# Nanobody interface with a Sporomusaceae tetratricopeptide repeat protein

The starting design is a 126-residue nanobody with no reliably predicted position on its target, a tetratricopeptide repeat-containing protein from Sporomusaceae (possibly a single domain of it).

Target: MLTQEEYQQWIADVRENHFPLSEIIVADMNNWRHRSILARALFRVRKYAPAIELFKSIIDVEVNTEEKDCFTLSEVEDKVWCLTELAMCLWKVTRKRKEALSYCREALLFIDRYPNQFNFMDKCEVWSEIQDFIFFTSKKKIRKGKK

Starting nanobody: QVQLQESGGGLVQAGGSLRLSCAASGGTFSLKNMAWFRQAPGKAREFAAGITLRRGITDYEDSVKGRFTISRDNAKNTMYLQMNSLKPEDTAVYYCAANPVFSFFLIESEDEVDYWGKGTQVTVSS

In silico complex, binder last:
Amino acid sequence: MLTQEEYQQWIADVRENHFPLSEIIVADMNNWRHRSILARALFRVRKYAPAIELFKSIIDVEVNTEEKDCFTLSEVEDKVWCLTELAMCLWKVTRKRKEALSYCREALLFIDRYPNQFNFMDKCEVWSEIQDFIFFTSKKKIRKGKK
Amino acid sequence: QVQLQESGGGLVQAGGSLRLSCAASGGTFSLKNMAWFRQAPGKAREFAAGITLRRGITDYEDSVKGRFTISRDNAKNTMYLQMNSLKPEDTAVYYCAANPVFSFFLIESEDEVDYWGKGTQVTVSS
């Protein structure tokens, strides 16, 4: 269970690593949009274990596709980035393809289901990262010819 | 097939400078991250500097911070290592390293490397 003490420590860890982070935009640990911002900041300062924990707290949240809010990303975009960056963190930490791939595939399903919730550049970037991951991590199986 | 070719190594006096280049060929559009590793005589190969190609994020091993600068020229598919204020301890074979997945990650260890160059010798005399 996420605690206020852990959450405040992670904000401090980001700031100690000189990442520019406004405390206002991450202040409410009960708001998943604040958690996603902090998780992405933790990822940027290479605090992968805390980032993974925060991302995992977000991936099951039901998105609101109809209500516009004050955040730069829509809820669908935010969740897709959370899934994608969770996969990145898990690959970095564990090198286990299966778990990272499952979150990549879920992100692609979200993109397919909500195609009008993304700007073109973000959609292409997420799609490209995931396709390259799928292709290059499965290449050794195909090239070794063991099937 | 991605191929990495280092150049620019050689012999230099302490306090001097060298610039290493790593030219990538064969499917280079797929590369996301590159790094320099070095192997001193009798030691394990270790991370020296890394760069993400798309976003230009860099990191350095502590002993080279402030002296080495990693950079890239994506149009030429080439990564560089500018090495200033060289010390005899910098004597090593320097290897170009790369991987093709996830553009946000710096390469930090050998198990993250998918492609290696052949290496170039740098020798710093006292």

All structures and changes in binding described here come from computation, not from experiments. Residues are numbered sequentially along each chain, without an antibody numbering scheme. Each variant is compared with the baseline, meaning the best design up to that point.

## CDR1 and the end of CDR3

S30N replaces a CDR1 serine whose contacts are unknown, since the starting pose is uncertain. The variant ranks about the same and is not kept. The larger polar side chain leaves the pose just as unsettled.

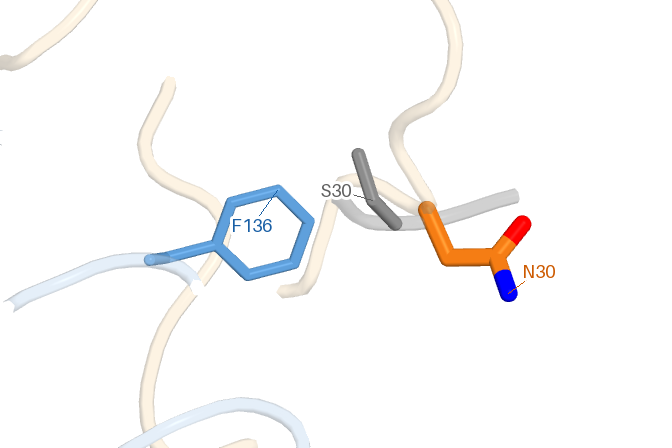
S30N near target F136, with the old side chain in gray, the new one in orange and target residues in blue. Each close-up shows one of several predicted models, with close polar atoms joined by dashes; the text counts only contacts that most of the models share.

K32R exchanges a CDR1 lysine, also without assignable contacts, for another positive residue. The replacement is predicted to be harmful. There is no dependable pose to explain why, but charge alone does not appear to be enough here.

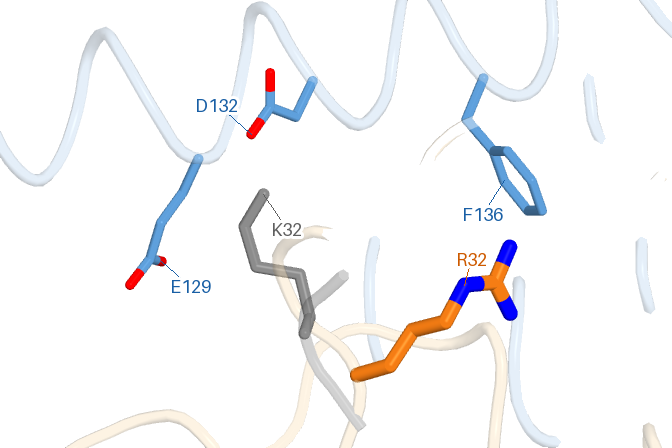
K32R with target E129, D132 and F136.

K32S trades the same lysine for a short, neutral side chain. This variant ranks worse, and its placement remains uncertain. Together with K32R, it suggests that both the shape and the charge of lysine may matter.

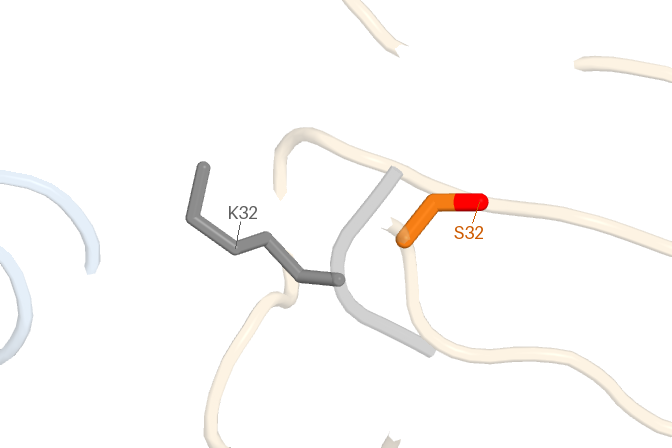
K32S, with the old binder laid onto the new pose and no target residue close enough to draw.

Y115F removes the hydroxyl from a tyrosine at the end of CDR3 that has no established partner. The replacement is predicted to be harmless, but it does not settle the pose. The starting design remains the baseline.

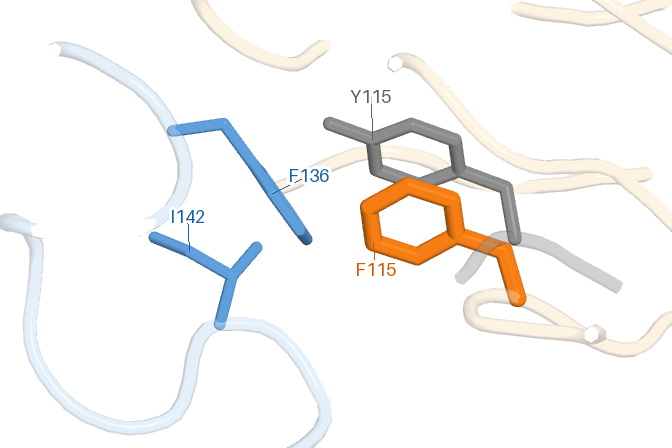
Y115F with target F136 and I142.

## CDR3 and the target helices

P100N replaces a proline early in CDR3, again with unknown contacts. It is predicted to improve binding and is carried forward. The nanobody now takes a defined position, with its N100 resting against target F136. Proline restricts the backbone and lacks an amide hydrogen, so removing it may help the loop fit, although asparagine itself may also contribute.

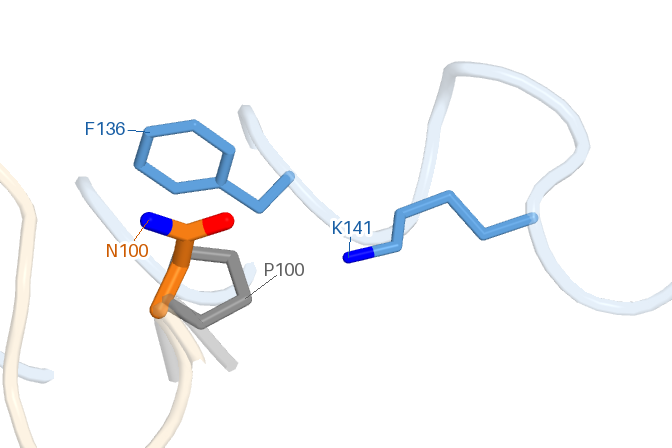
P100N with target F136 and K141.

S103T adds a methyl group to a CDR3 serine that hydrogen-bonds to target E129 through both backbone and side chain. The ranking is essentially unchanged, and serine stays. Threonine makes the same bonds, probably because it retains the hydroxyl. Elsewhere, binder V101, E108 and S109 gain contacts with target F136, Y48 and R95, respectively, while binder S30 and N100 leave target F136 and binder F102 leaves target W91. These changes may roughly cancel.

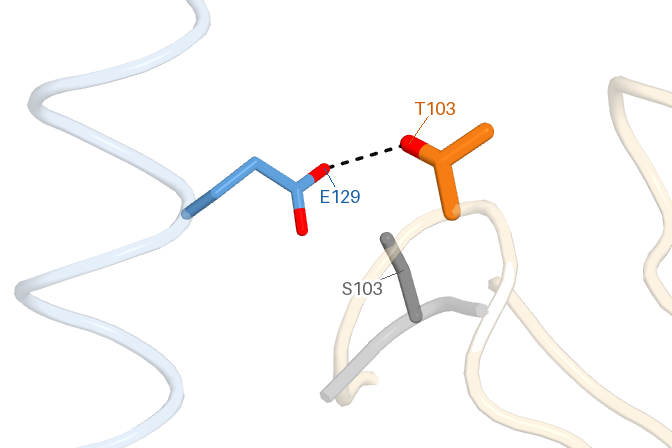
S103T with target E129.

E112K reverses the charge of a CDR3 glutamate that forms a salt bridge with target K92. The variant is predicted to bind far worse. It can no longer be placed reliably, plausibly because an attraction to K92 has become a repulsion.

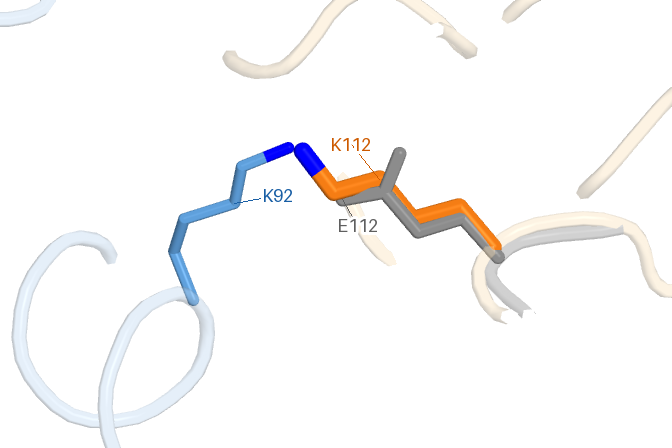
E112K with target K92, the variant laid onto the earlier design's pose.

F102Y adds a hydroxyl to a CDR3 phenylalanine that lies against target M88, W91 and F133. The variant outperforms the baseline in silico by a wide margin, and F102Y joins P100N. The pose shifts: the tyrosine sits among target F43, W81, E85, M88 and E129 and hydrogen-bonds to E85. This mixed site seems to suit a ring with a polar tip.

The benefit may also come from the wider rearrangement. Binder K32 gains a salt bridge to target E129, and binder V101 and F105 settle against target F136 and W91, respectively. Binder S30 and N100 lose contact with F136, and binder R55 loses its salt bridge to target E125.

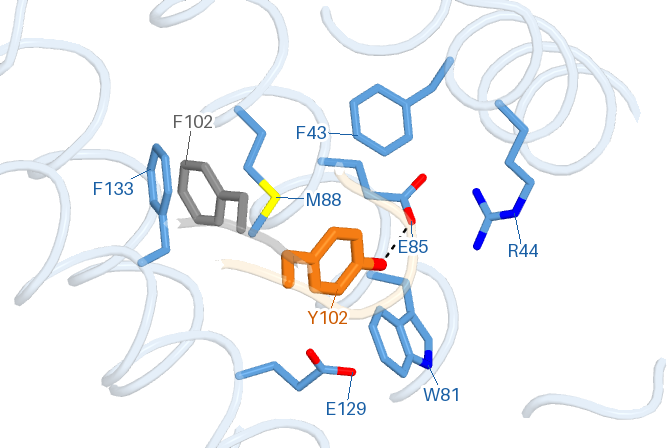
F102Y with target F43, R44, W81, E85, M88, E129 and F133.

S109K puts a lysine in place of a CDR3 serine that hydrogen-bonds to target R95. The replacement is predicted to be harmless, and the baseline stays as it is. Lysine only grazes R95, which suggests that the hydrogen bond is dispensable and that the flexible side chain can keep its charge away from the arginine.

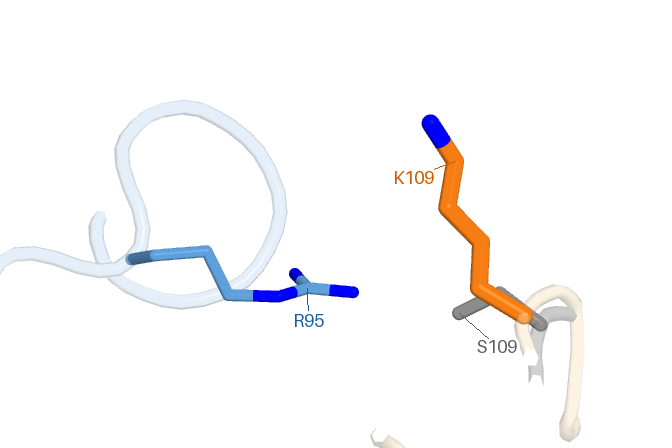
S109K with target R95.

Y102I substitutes a branched aliphatic residue for the tyrosine, which contacts target F43, W81, M88 and E129 and bonds to E85. The variant ranks far worse. Its pose becomes uncertain, so hydrophobicity alone is apparently no substitute for the flat ring and its hydroxyl.

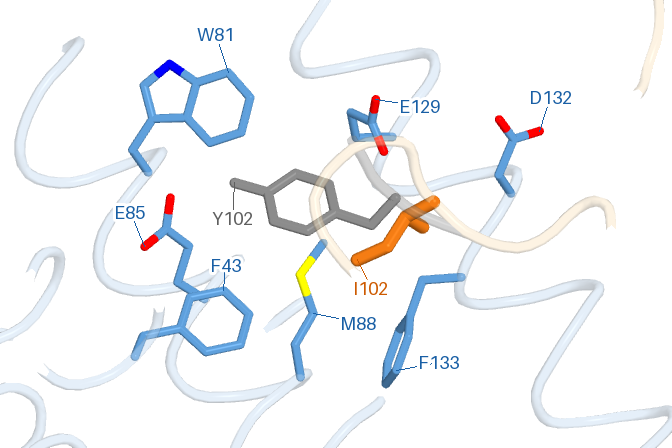
Y102I with target F43, W81, E85, M88, E129, D132 and F133.

## The target surface from E129 to F136

K32W places a bulky aromatic residue in CDR1, where the lysine now forms salt bridges with target E129 and D132. It is predicted to impair binding severely. The pose shifts, and tryptophan finds no stable partner. A slender, positive side chain seems to fit this acidic patch best, in line with the arginine and serine results, though those predate a defined pose.

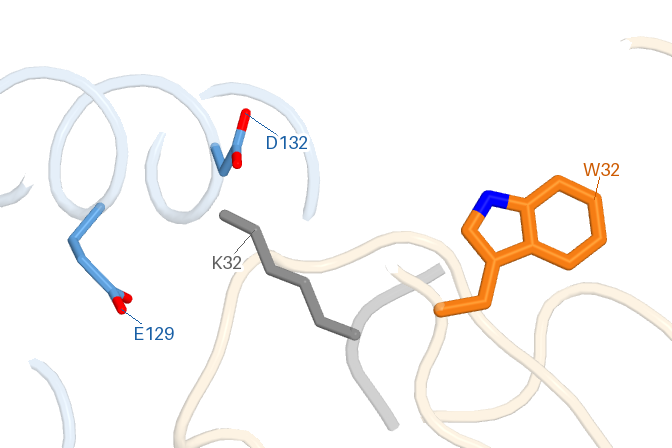
K32W with target E129 and D132.

V101F enlarges a CDR3 valine nestled against target F133 and F136. The variant underperforms badly in silico. Phenylalanine keeps only the F136 contact and the nanobody moves, so binder L106 loses its packing against target R46, as does binder E108 against target Y48. The ring is probably too large for the space that valine fills.

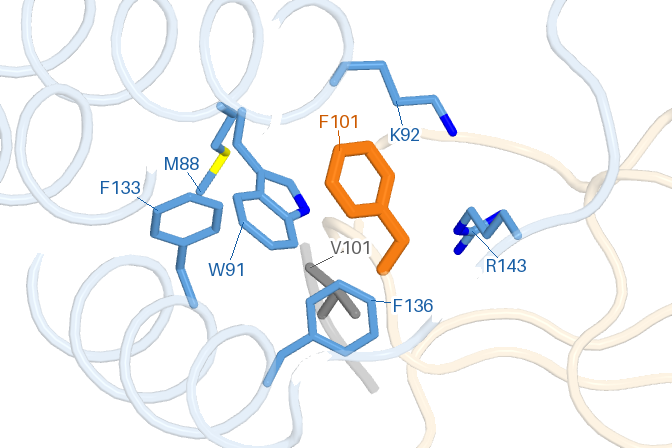
V101F with target M88, W91, K92, F133, F136 and R143.

## CDR2 and the target loop at R46

D59G removes the side chain of a CDR2 aspartate that lies against target R46 and forms a salt bridge with it. The replacement is predicted to be helpful and enters the baseline alongside P100N and F102Y.

Glycine has little contact with R46, but the neighboring framework residue Y60 gains a backbone hydrogen bond to that arginine. Binder V101 and target F133 also gain a bond between their backbones. A smaller, more flexible residue may let the nanobody seat itself better, outweighing the lost salt bridge.

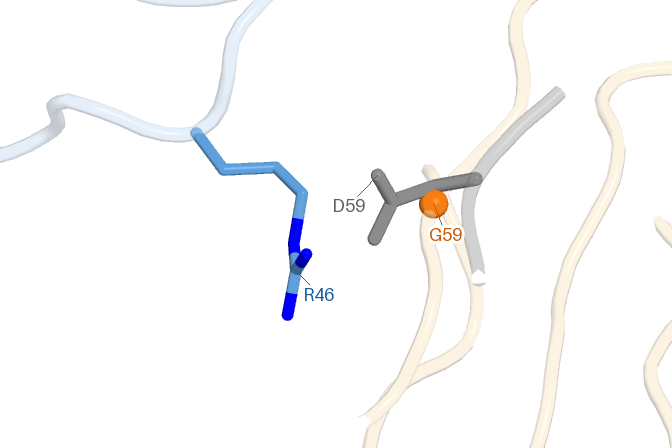
D59G with target R46.

## The flanks and core of CDR3

N100T replaces the asparagine introduced earlier, which now only brushes target D132. The variant is predicted to bind much worse. Threonine makes the same glancing contact, so the local contacts do not explain the result.

Nearby, binder V101 loses its backbone bond to target F133 and binder Y102 loses its packing against target E85, while the more distant binder K65 gains a hydrogen bond to target N17. Position 100 may act through loop shape, since both proline and beta-branched threonine restrict the backbone more than asparagine does.

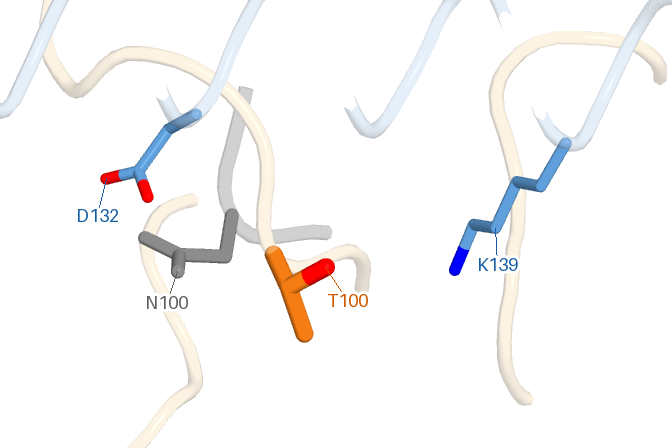
N100T with target D132 and K139.

D111K reverses the charge of a CDR3 aspartate that rests on target R95, forms a salt bridge with it and makes a backbone hydrogen bond to target K140. The replacement is predicted to be very harmful. No reliable pose remains. As with E112K, the likely cause is a positive charge facing a basic part of the target.

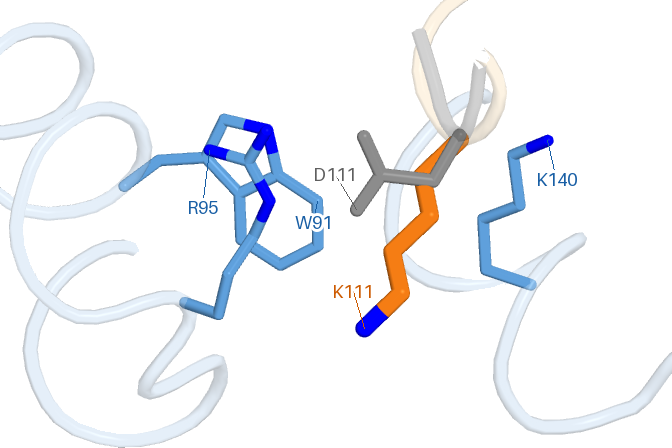
D111K with target W91, R95 and K140, the variant laid onto the earlier design's pose.

Y102D puts a short acidic residue in place of the tyrosine held among target F43, W81, E85, M88 and E129. The variant ranks far worse and has no well-defined placement. Aspartate probably cannot fill the site, and its charge may be repelled by E85 and E129.

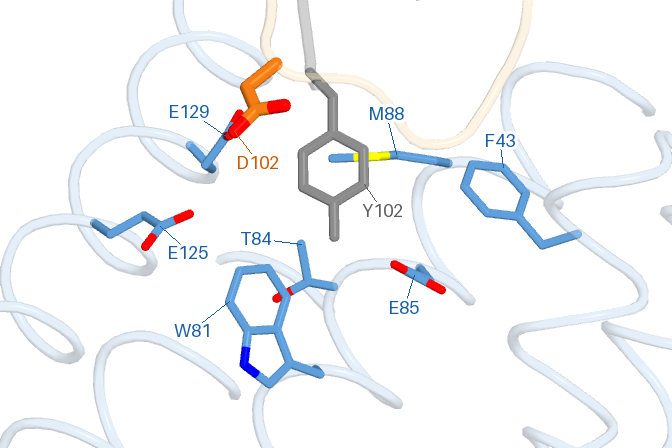
Y102D with target F43, W81, T84, E85, M88, E125 and E129, the variant laid onto the earlier design's pose.

## The whole interface

The best design carries D59G, P100N and F102Y. It ranks far better than the starting nanobody and has a confidently predicted interface.

Final nanobody: QVQLQESGGGLVQAGGSLRLSCAASGGTFSLKNMAWFRQAPGKAREFAAGITLRRGITGYEDSVKGRFTISRDNAKNTMYLQMNSLKPEDTAVYYCAANNVYSFFLIESEDEVDYWGKGTQVTVSS

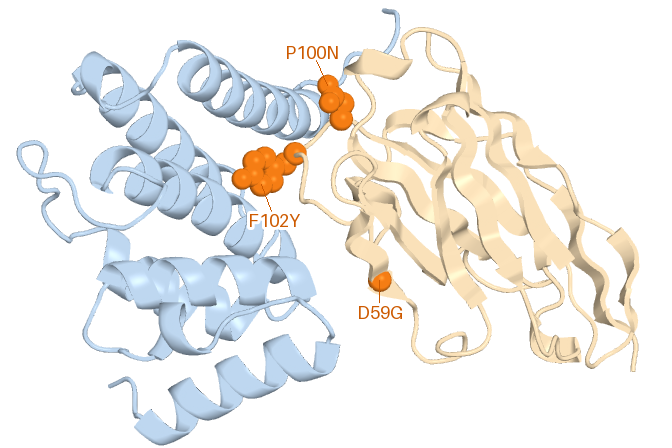
The final complex, with the target in pale blue, the binder in pale orange and side chains that differ from the start as orange spheres.

The predictions favor an interface carried mainly by CDR3. Binder position 102 does best with tyrosine, whose ring packs among target F43, W81 and M88 while its hydroxyl can reach E85. Beside it, the preferences are compact valine at 101 and asparagine at 100, with either serine or threonine at 103 to bond to target E129. Binder F104, F105 and L106 add packing against target R44, W91 and R46, respectively, though no variant tests them.

The predictions also favor matching charges. Binder D111 and E112 meet the basic patch of target R95 and K92, while binder K32 meets acidic E129 and D132. Untested salt bridges join binder E108 to target R46 and K92, binder D114 to target K139, and binder R54 to target E125. Some polar contacts are expendable: glycine is preferred to aspartate at binder position 59, and lysine is tolerated at 109.

The binder replacements to avoid, by these predictions, are positive charge at 111 or 112, isoleucine or aspartate at 102, a bulky ring at 101, proline or threonine at 100, and arginine, serine or tryptophan at 32.